Interviewer: How does the starting nanobody sit on its target, a PemK family transcriptional regulator from Bacillaceae?

The target is: MIKTVKRGEVYLANMDTDVQGVLIVQNNRGNLFSPTTIVLEIKDTKIDYFSLRTIDKSRLIKRVGQLSTYQMQQVSENMTAVILGVREPALV

The starting design is: EVQLVESGGGLVQPGGSLRLSCAASGRSVGVVYMGWYRQAPGKGRELVAGITSDGSRTGYADSVKGRFTISRDNAKNTLYLQMNSLRPEDTAVYYCAFKVVRPNELGIYFYRYWGQGTLVTVSS

Computed backbone of the complex, before any changes:
């Protein structure tokens, strides 16, 4: 059973009807002390920012990777835009 | 680029057994999960059993726990499903699938490859 997870890790997880990739997005204080974690589902080739879920850690099957600090910065910016309704700056 | 071919399906009486095989060929780099799915007529495809590529974890649908066993032989690049105590409700086309991870600088991508399926009929 997976006991400790870190923000930015990617797992295979049992999501009831199928096994899916998930990205851990809960902060690591929460990850240390909670039996649950917060994930975004990875659907096919992209992170689904509309599939934010709290799941029991027992659903996690195996760690399959980890996003870099740079990739997680992009994840955090996208979550801010999608979930909190803050528009990203237009950059050139 | 992974090609999967299922075999071992057929007609069997209730209470009988079958062993399905899934032979994989082509590039298997990045395979993280292998599973057996089934689709009964008029129903959606459902996960029946799965195994991680290193064999460390297995999982089963509640409807088959204790009756079905997933296993693999990496030397032969083959996935198996031993099906015991078969019931008419197990009648379906059975598919194997491999899930492949492709990490890169932009993210982590998942692809799934399917076989063509093998029919299992459990005749009451």
């Amino acid at each position: 059973m997976i006991k400790t997870v870190k923000r930015g890790e990617v797992y295979l997880a049992n999501m009831d009807t199928d096994v899916q990739g998930v990205l851990i997005v809960q902060n690591n204080r929460g990850n240390l002390f909670s039996p649950t974690t917060i994930v975004l589902e990875i659907k096919d080739t992209k992170i689904d920012y509309f599939s934010l879920r709290t799941i029991d850690k027992s659903r996690l099957i195996k760690r399959v990777g980890q996003l870099s600090t740079y990739q997680m910065q992009q994840v955090s910016e996208n979550m801010t835009a999608v979930i909190l309704g803050v528009r990203e700056p237009a950059l050139v | 680029e992974v090609q999967l071919v299922e075999s071992g399906g057929g007609l069997v009486q209730p209470g009988g057994s079958l062993r399905l095989s899934c032979a994989a060929s082509g590039r298997s780099v990045g395979v993280v999960y292998m599973g057996w799915y089934r689709q009964a007529p008029g129903k959606g495809r459902e996960l029946v059993a799965g195994i991680t590529s290193d064999g460390s974890r297995t999982g089963y649908a509640d409807s088959v726990k204790g009756r079905f066993t997933i296993s693999r032989d990496n030397a032969k690049n083959t996935l198996y499903l031993q099906m015991n105590s078969l019931r008419p409700e197990d009648t379906a086309v059975y598919y194997c699938a491999f899930k492949v991870v492709r990490p890169n600088e932009l993210g982590i991508y998942f692809y799934r490859y399917w076989g063509q399926g093998t029919l299992v009929t459990v005749s009451s």

Designer: Every structure and effect here is computed rather than measured. Numbering runs sequentially along each chain, not by an antibody scheme.

The binder's CDR3 lays Ile108 and Phe110 on a hydrophobic patch around target Val10, while Val32 and Tyr33 of CDR1 cover target Leu12. Binder Asp54 forms a salt bridge with target Lys62, and binder Arg112 forms another with target Asp18, which also hydrogen-bonds to framework Tyr37.

Interviewer: What is your verdict on Arg57Tyr with Tyr111Thr: a help, a hindrance or neither?

Designer: A predicted help, so both swaps stay. In CDR2, Tyr57 gives up arginine's hydrogen bond to the backbone of target Ile61 but still rests against that residue, a reasonable partner for an aromatic ring. In CDR3, Thr111 loses tyrosine's contact with target Thr45. These contacts don't explain the gain.

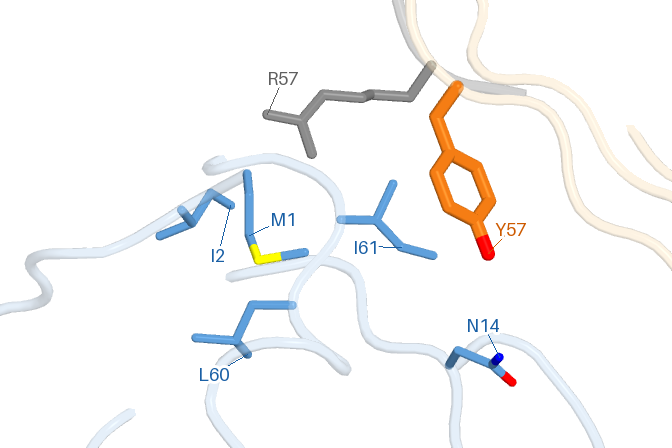
Arg57Tyr near target Ile61, with the old side chain gray, the new one orange and target residues blue. Dashes in these pictures mark polar contacts in a single prediction; the text counts only contacts that most of the models share.

Interviewer: Predict the consequence of Tyr33Asp with Ile108Val.

Designer: Probably far weaker engagement, so neither is kept. Binder Tyr33 covers target Leu12 and Val19, and binder Ile108 meets target Val10, Gly65, Gln66 and Leu67. The variant cannot be placed reliably. A charge on that hydrophobic surface is a plausible cause, though this step doesn't separate the swaps.

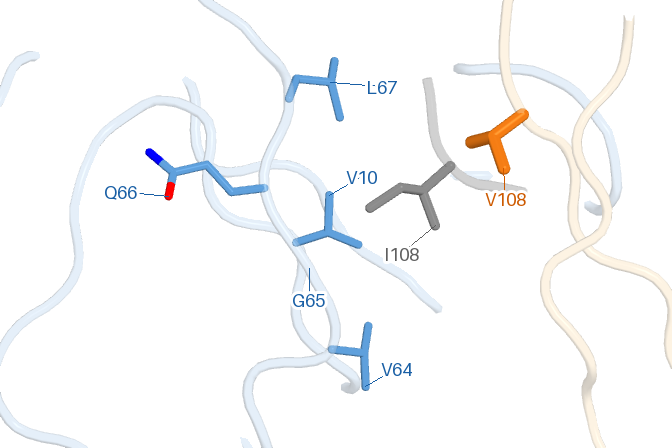
Ile108Val laid onto the earlier design's pose, near target Val10 and Leu67.

Interviewer: Does Pro103Phe with Phe110Met reduce binding?

Designer: No, predicted binding increases, and both carry forward. Pro103 in CDR3 has no lasting contact, whereas Phe103 spreads over target Val10 and the stretch from Val64 to Leu67. Met110 keeps target Gly21 and Ile42, leaves Val10, Leu12 and Val64, and moves its backbone hydrogen bond from Asp44 to Thr45. Binder Ile108 shifts from target Gly65 and Gln66 to Ile42 and Ile47. Together, the swaps seem to cover the hydrophobic patch better.

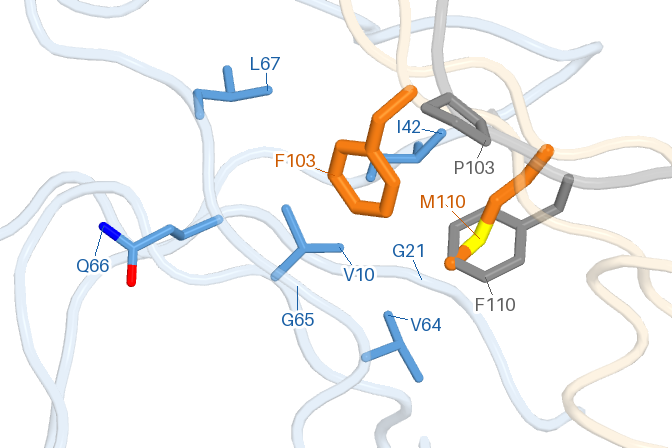
Pro103Phe and Phe110Met among target Val10, Ile42, Val64 and Leu67.

Interviewer: Pick the word for binding with Tyr57His and Asn104Tyr: stronger or weaker?

Designer: Weaker, as modelled, and both are dropped. His57 still touches target Ile61, and binder position 104 still bonds to target Gln71 through its backbone. Elsewhere, binder Met110 loses target Ile42. That loss, or histidine's smaller, more polar ring, may contribute.

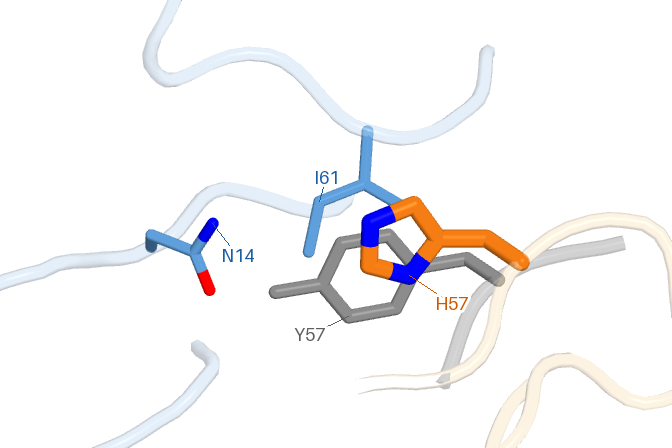
Tyr57His beside target Asn14 and Ile61.

Interviewer: Do Ile108Thr, Thr111Asn and Arg112Lys together help or hinder?

Designer: They are a large predicted hindrance, and none stays. Ile108 nestles among target Val10, Ile42, Ile47 and Leu67, but Thr108 only grazes Leu67. Asn111 touches target Thr45, as Thr111 does by now, Lys112 keeps the bridge to target Asp18, and binder Lys99 gains a hydrogen bond to the backbone of target Val19. The likeliest cost is putting a hydroxyl in the greasy pocket.

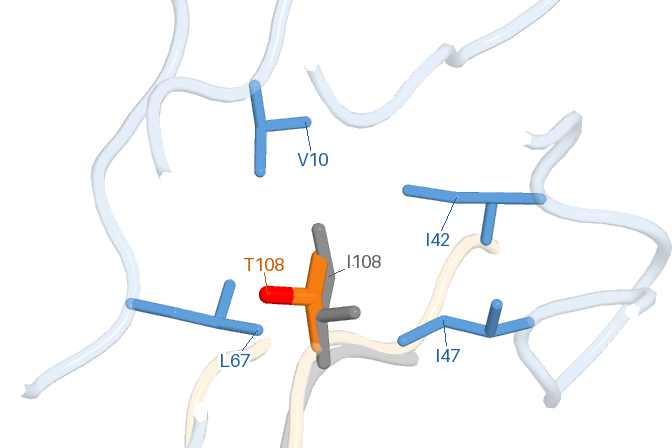
Ile108Thr among target Val10, Ile42, Ile47 and Leu67.

Interviewer: What do you expect from Gly107Pro?

Designer: Probably weaker engagement, so glycine stays. Gly107 skims target Leu67 and Gln71. Pro107 instead meets target Lys46, and binder Leu106 settles against target Gln71. Since the added contacts don't help, proline may be restricting a backbone shape that CDR3 needs.

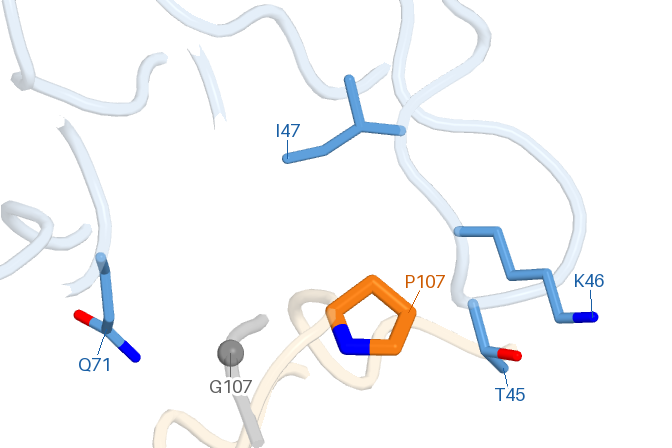
Gly107Pro near target Lys46 and Gln71.

Interviewer: Does Thr52Gln with Tyr57Asp reduce binding?

Designer: Yes, predicted binding falls sharply, and both are discarded. In CDR2, Thr52 lies against target Lys62 and Tyr57 against target Ile61, but the variant has no dependable placement. Glutamine may be too long, or aspartate too polar beside isoleucine.

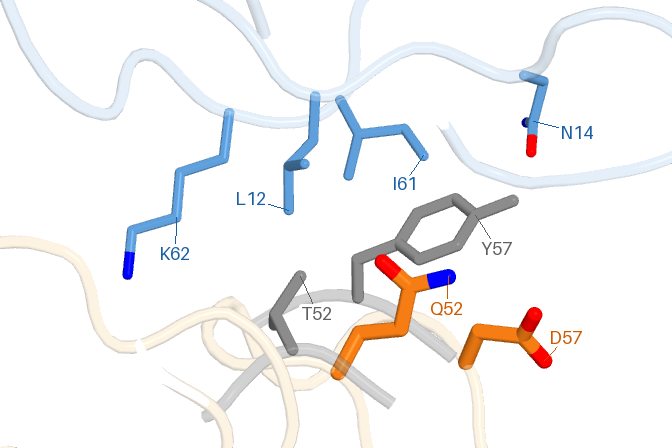
Thr52Gln and Tyr57Asp near target Ile61 and Lys62.

Interviewer: Stronger or weaker with Ile108Val alone?

Designer: Stronger in the prediction, making this the best design so far. Valine reaches the same target residues as isoleucine, Val10, Ile42, Ile47 and Leu67, so perhaps it fits with less crowding. That casts suspicion on Tyr33Asp in the earlier pairing, although the loop has repacked since then.

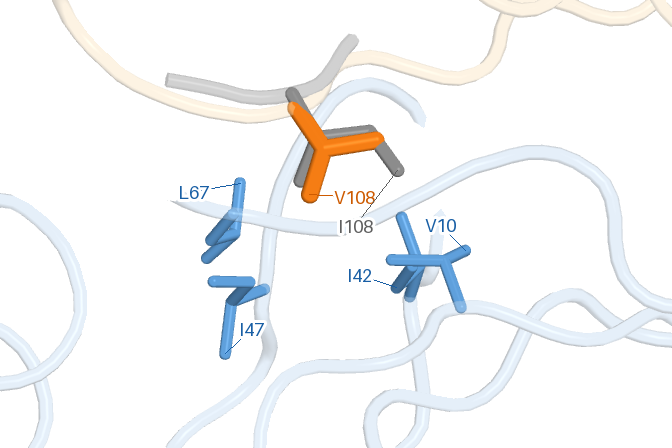
Ile108Val among target Val10, Ile42, Ile47 and Leu67.

Interviewer: Your verdict on Lys99Leu, Leu106Arg and Met110Phe?

Designer: A computed help, and all three CDR3 swaps stay. Leu99, like lysine, only brushes target Leu12 and Val19, but it brings no charge to that nonpolar surface. Position 106 remains in glancing contact with target Gln71. Phe110 regains target Val10, and binder Arg112 adds a hydrogen bond to the backbone of target Val19. No single swap can take the credit.

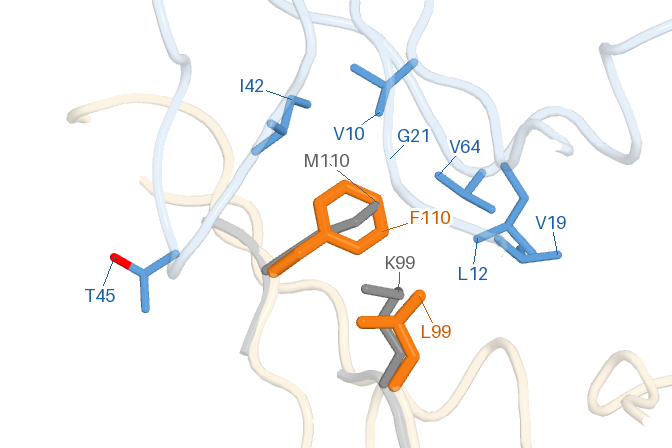
Met110Phe and Lys99Leu near target Val10, Leu12, Val19 and Ile42.

Interviewer: Predict the consequence of Met34Ala with Glu105Asp.

Designer: Probably no change in engagement, so neither is adopted. Position 34 in CDR1 has no persistent target contact either way. Position 105 in CDR3 bonds to target Gln71 through its backbone, which aspartate supplies just as well.

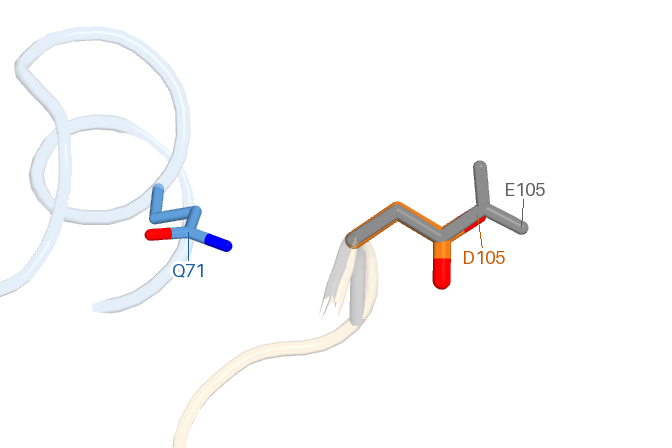
Glu105Asp beside target Gln71.

Interviewer: Does Glu105Asp with Phe110Met reduce binding?

Designer: No, predicted binding holds, and the best design so far stands. Asp105 keeps the bond to target Gln71. Met110 loses target Val10 but retains Gly21, Ile42 and the backbone bond to Thr45, so a flexible hydrophobic side chain seems adequate here.

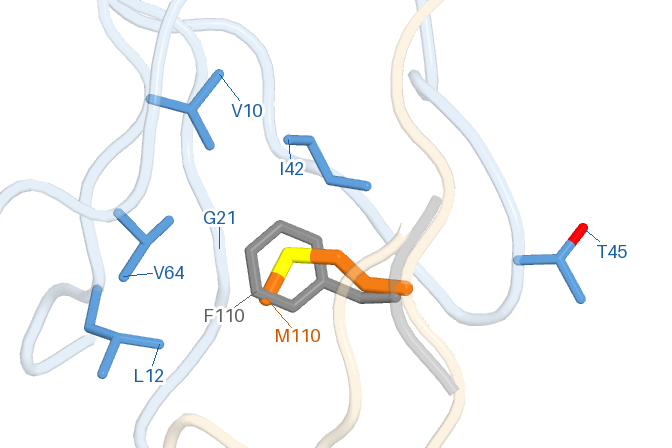
Phe110Met near target Val10, Gly21, Ile42 and Thr45.

Interviewer: Stronger or weaker with Gly30Asn and Asn104Asp?

Designer: Neither; they are modelled as about equal, and are set aside. Position 30 in CDR1 makes no steady contact before or after. Asp104 preserves the backbone bond to target Gln71, which is presumably why the new charge matters little.

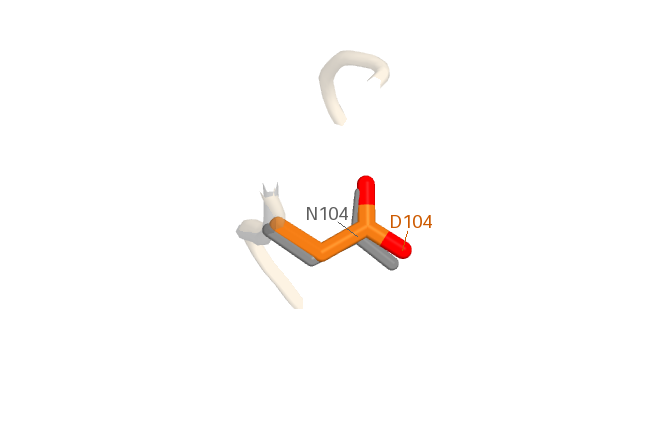
Asn104Asp, with no target residue close enough to be drawn.

Interviewer: Is Tyr109Arg with Phe110Met a help or a hindrance?

Designer: Neither, really, by prediction, so they aren't kept. Binder Tyr109 leans on target Thr45 and Lys46, while arginine keeps only Thr45. Met110 again gives up target Val10. Those lost contacts appear dispensable in this combination.

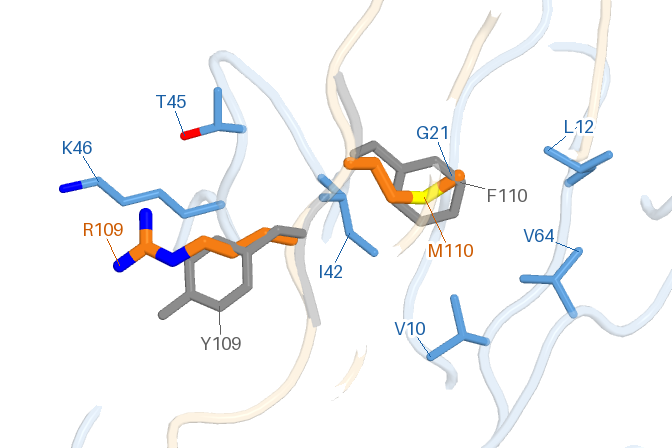
Tyr109Arg and Phe110Met near target Val10, Ile42, Thr45 and Lys46.

Interviewer: What should follow from Tyr33Ile with Leu99Asp?

Designer: Probably much weaker engagement, and both are dropped. Ile33 still covers target Leu12 and Val19, Asp99 only skims Val19, and binder Phe110 gains target Leu12. Such small shifts don't explain so large a fall. A carboxylate beside hydrophobic residues and near target Asp18 could be costly, as could losing the tyrosine ring.

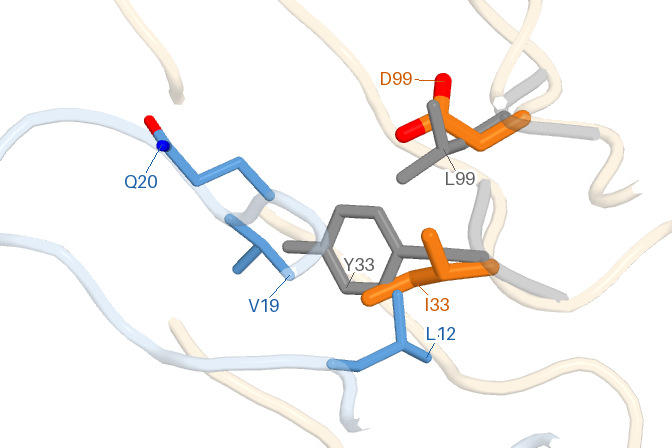
Tyr33Ile and Leu99Asp near target Leu12, Val19 and Gln20.

Interviewer: Does Thr52Val reduce binding?

Designer: No, binding is expected to hold, and threonine stays. By now Thr52 only grazes target Leu12 and Ile61, while valine rests against target Lys62. The two side chains have similar shapes, and the hydroxyl seems unimportant.

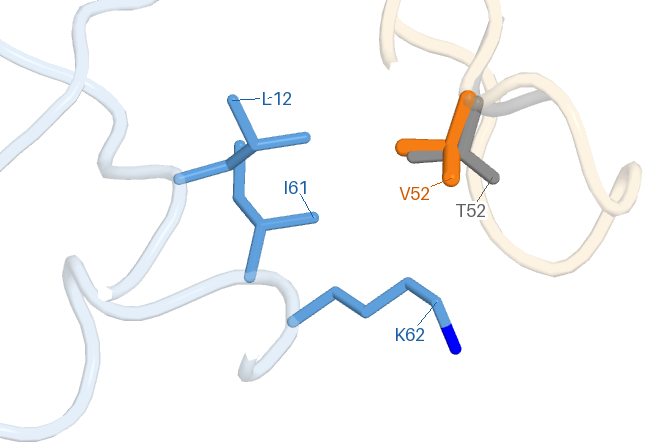
Thr52Val near target Leu12, Ile61 and Lys62.

Interviewer: Which word fits Val29Ser with Glu105Asp, stronger or weaker?

Designer: Neither; predicted binding is about equal, so nothing carries forward. Position 29 in CDR1 has no stable hold on the target with either side chain, and Asp105 again maintains the backbone bond to target Gln71.

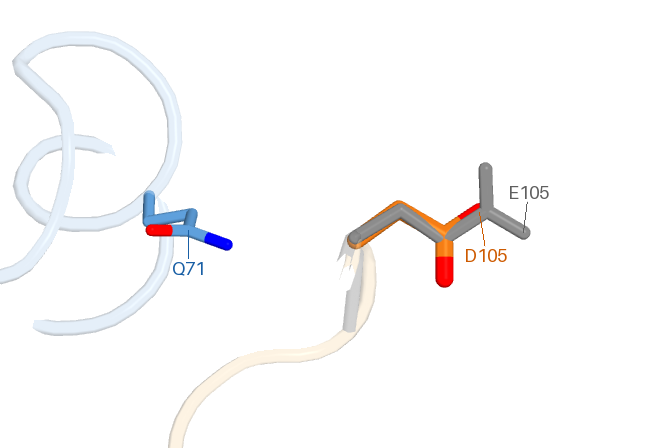
Glu105Asp next to target Gln71.

Interviewer: And your verdict on Gly107Leu?

Designer: A large predicted hindrance, so glycine remains. Leucine makes only faint contact with target Ile47, Leu67 and Gln71. Meanwhile, binder Tyr33, Phe103 and Val108 lose target Leu12, Gln66 and Val10, respectively. Taken with the proline step, this suggests that glycine's small size or backbone freedom lets the loop seat properly.

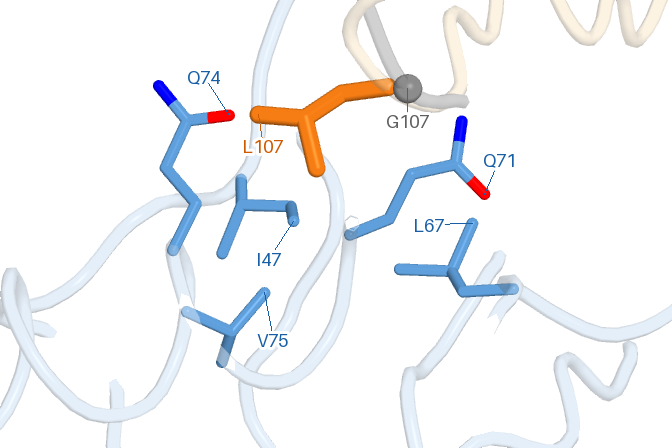
Gly107Leu near target Ile47, Leu67 and Gln71.

Interviewer: Predict the consequence of Arg112Lys alone.

Designer: Probably no change in engagement, and arginine stays. Lysine loses the hydrogen bond to the backbone of target Val19 but keeps the salt bridge with target Asp18. Positive charge seems sufficient, which makes this swap an unlikely culprit in the earlier step with Ile108Thr.

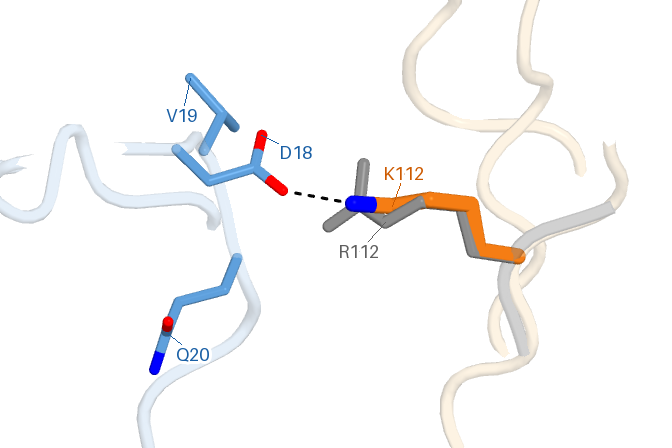
Arg112Lys near target Asp18 and Val19.

Interviewer: Which design is best overall?

Designer: The one carrying Arg57Tyr, Lys99Leu, Pro103Phe, Leu106Arg, Ile108Val and Tyr111Thr. It is predicted to bind far better than the start, with a confidently modelled interface.

Its sequence is: EVQLVESGGGLVQPGGSLRLSCAASGRSVGVVYMGWYRQAPGKGRELVAGITSDGSYTGYADSVKGRFTISRDNAKNTLYLQMNSLRPEDTAVYYCAFLVVRFNERGVYFTRYWGQGTLVTVSS

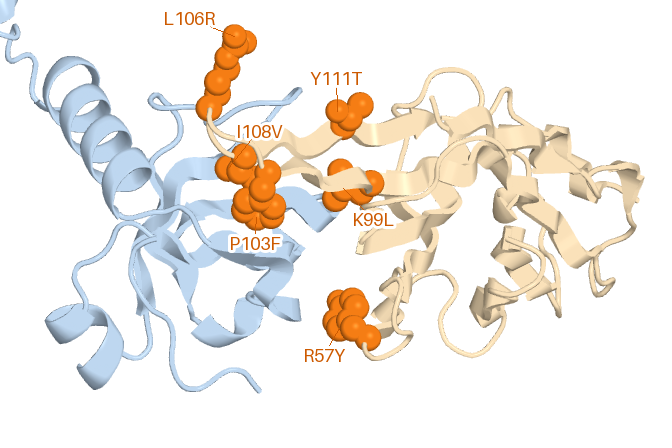
The whole final complex, with the target pale blue, the binder pale orange and side chains that differ from the start as orange spheres.

Interviewer: What does this target want from a binder?

Designer: The predictions favor hydrophobic cover for target Val10, Ile42, Ile47 and Val64 through Leu67. The binder supplies it with an aromatic ring at 103, a compact valine at 108 and phenylalanine or methionine at 110, with glycine at 107 apparently letting the loop fit. Binder Val32 and Tyr33 cover the surface around target Leu12, with uncharged Leu99 nearby, and binder Tyr57 rests on target Ile61.

Around that core, the favored design meets target Asp18 with Tyr37 and a positive side chain at 112, and target Lys62 with Asp54. Binder positions 104 and 105 reach target Gln71 through their backbones and tolerate aspartate.

The predictions argue against proline or leucine at binder position 107. They also disfavor aspartate at 33, 57 or 99 and threonine at 108, all polar groups facing hydrophobic surface, though those warnings come from combined swaps and are less certain.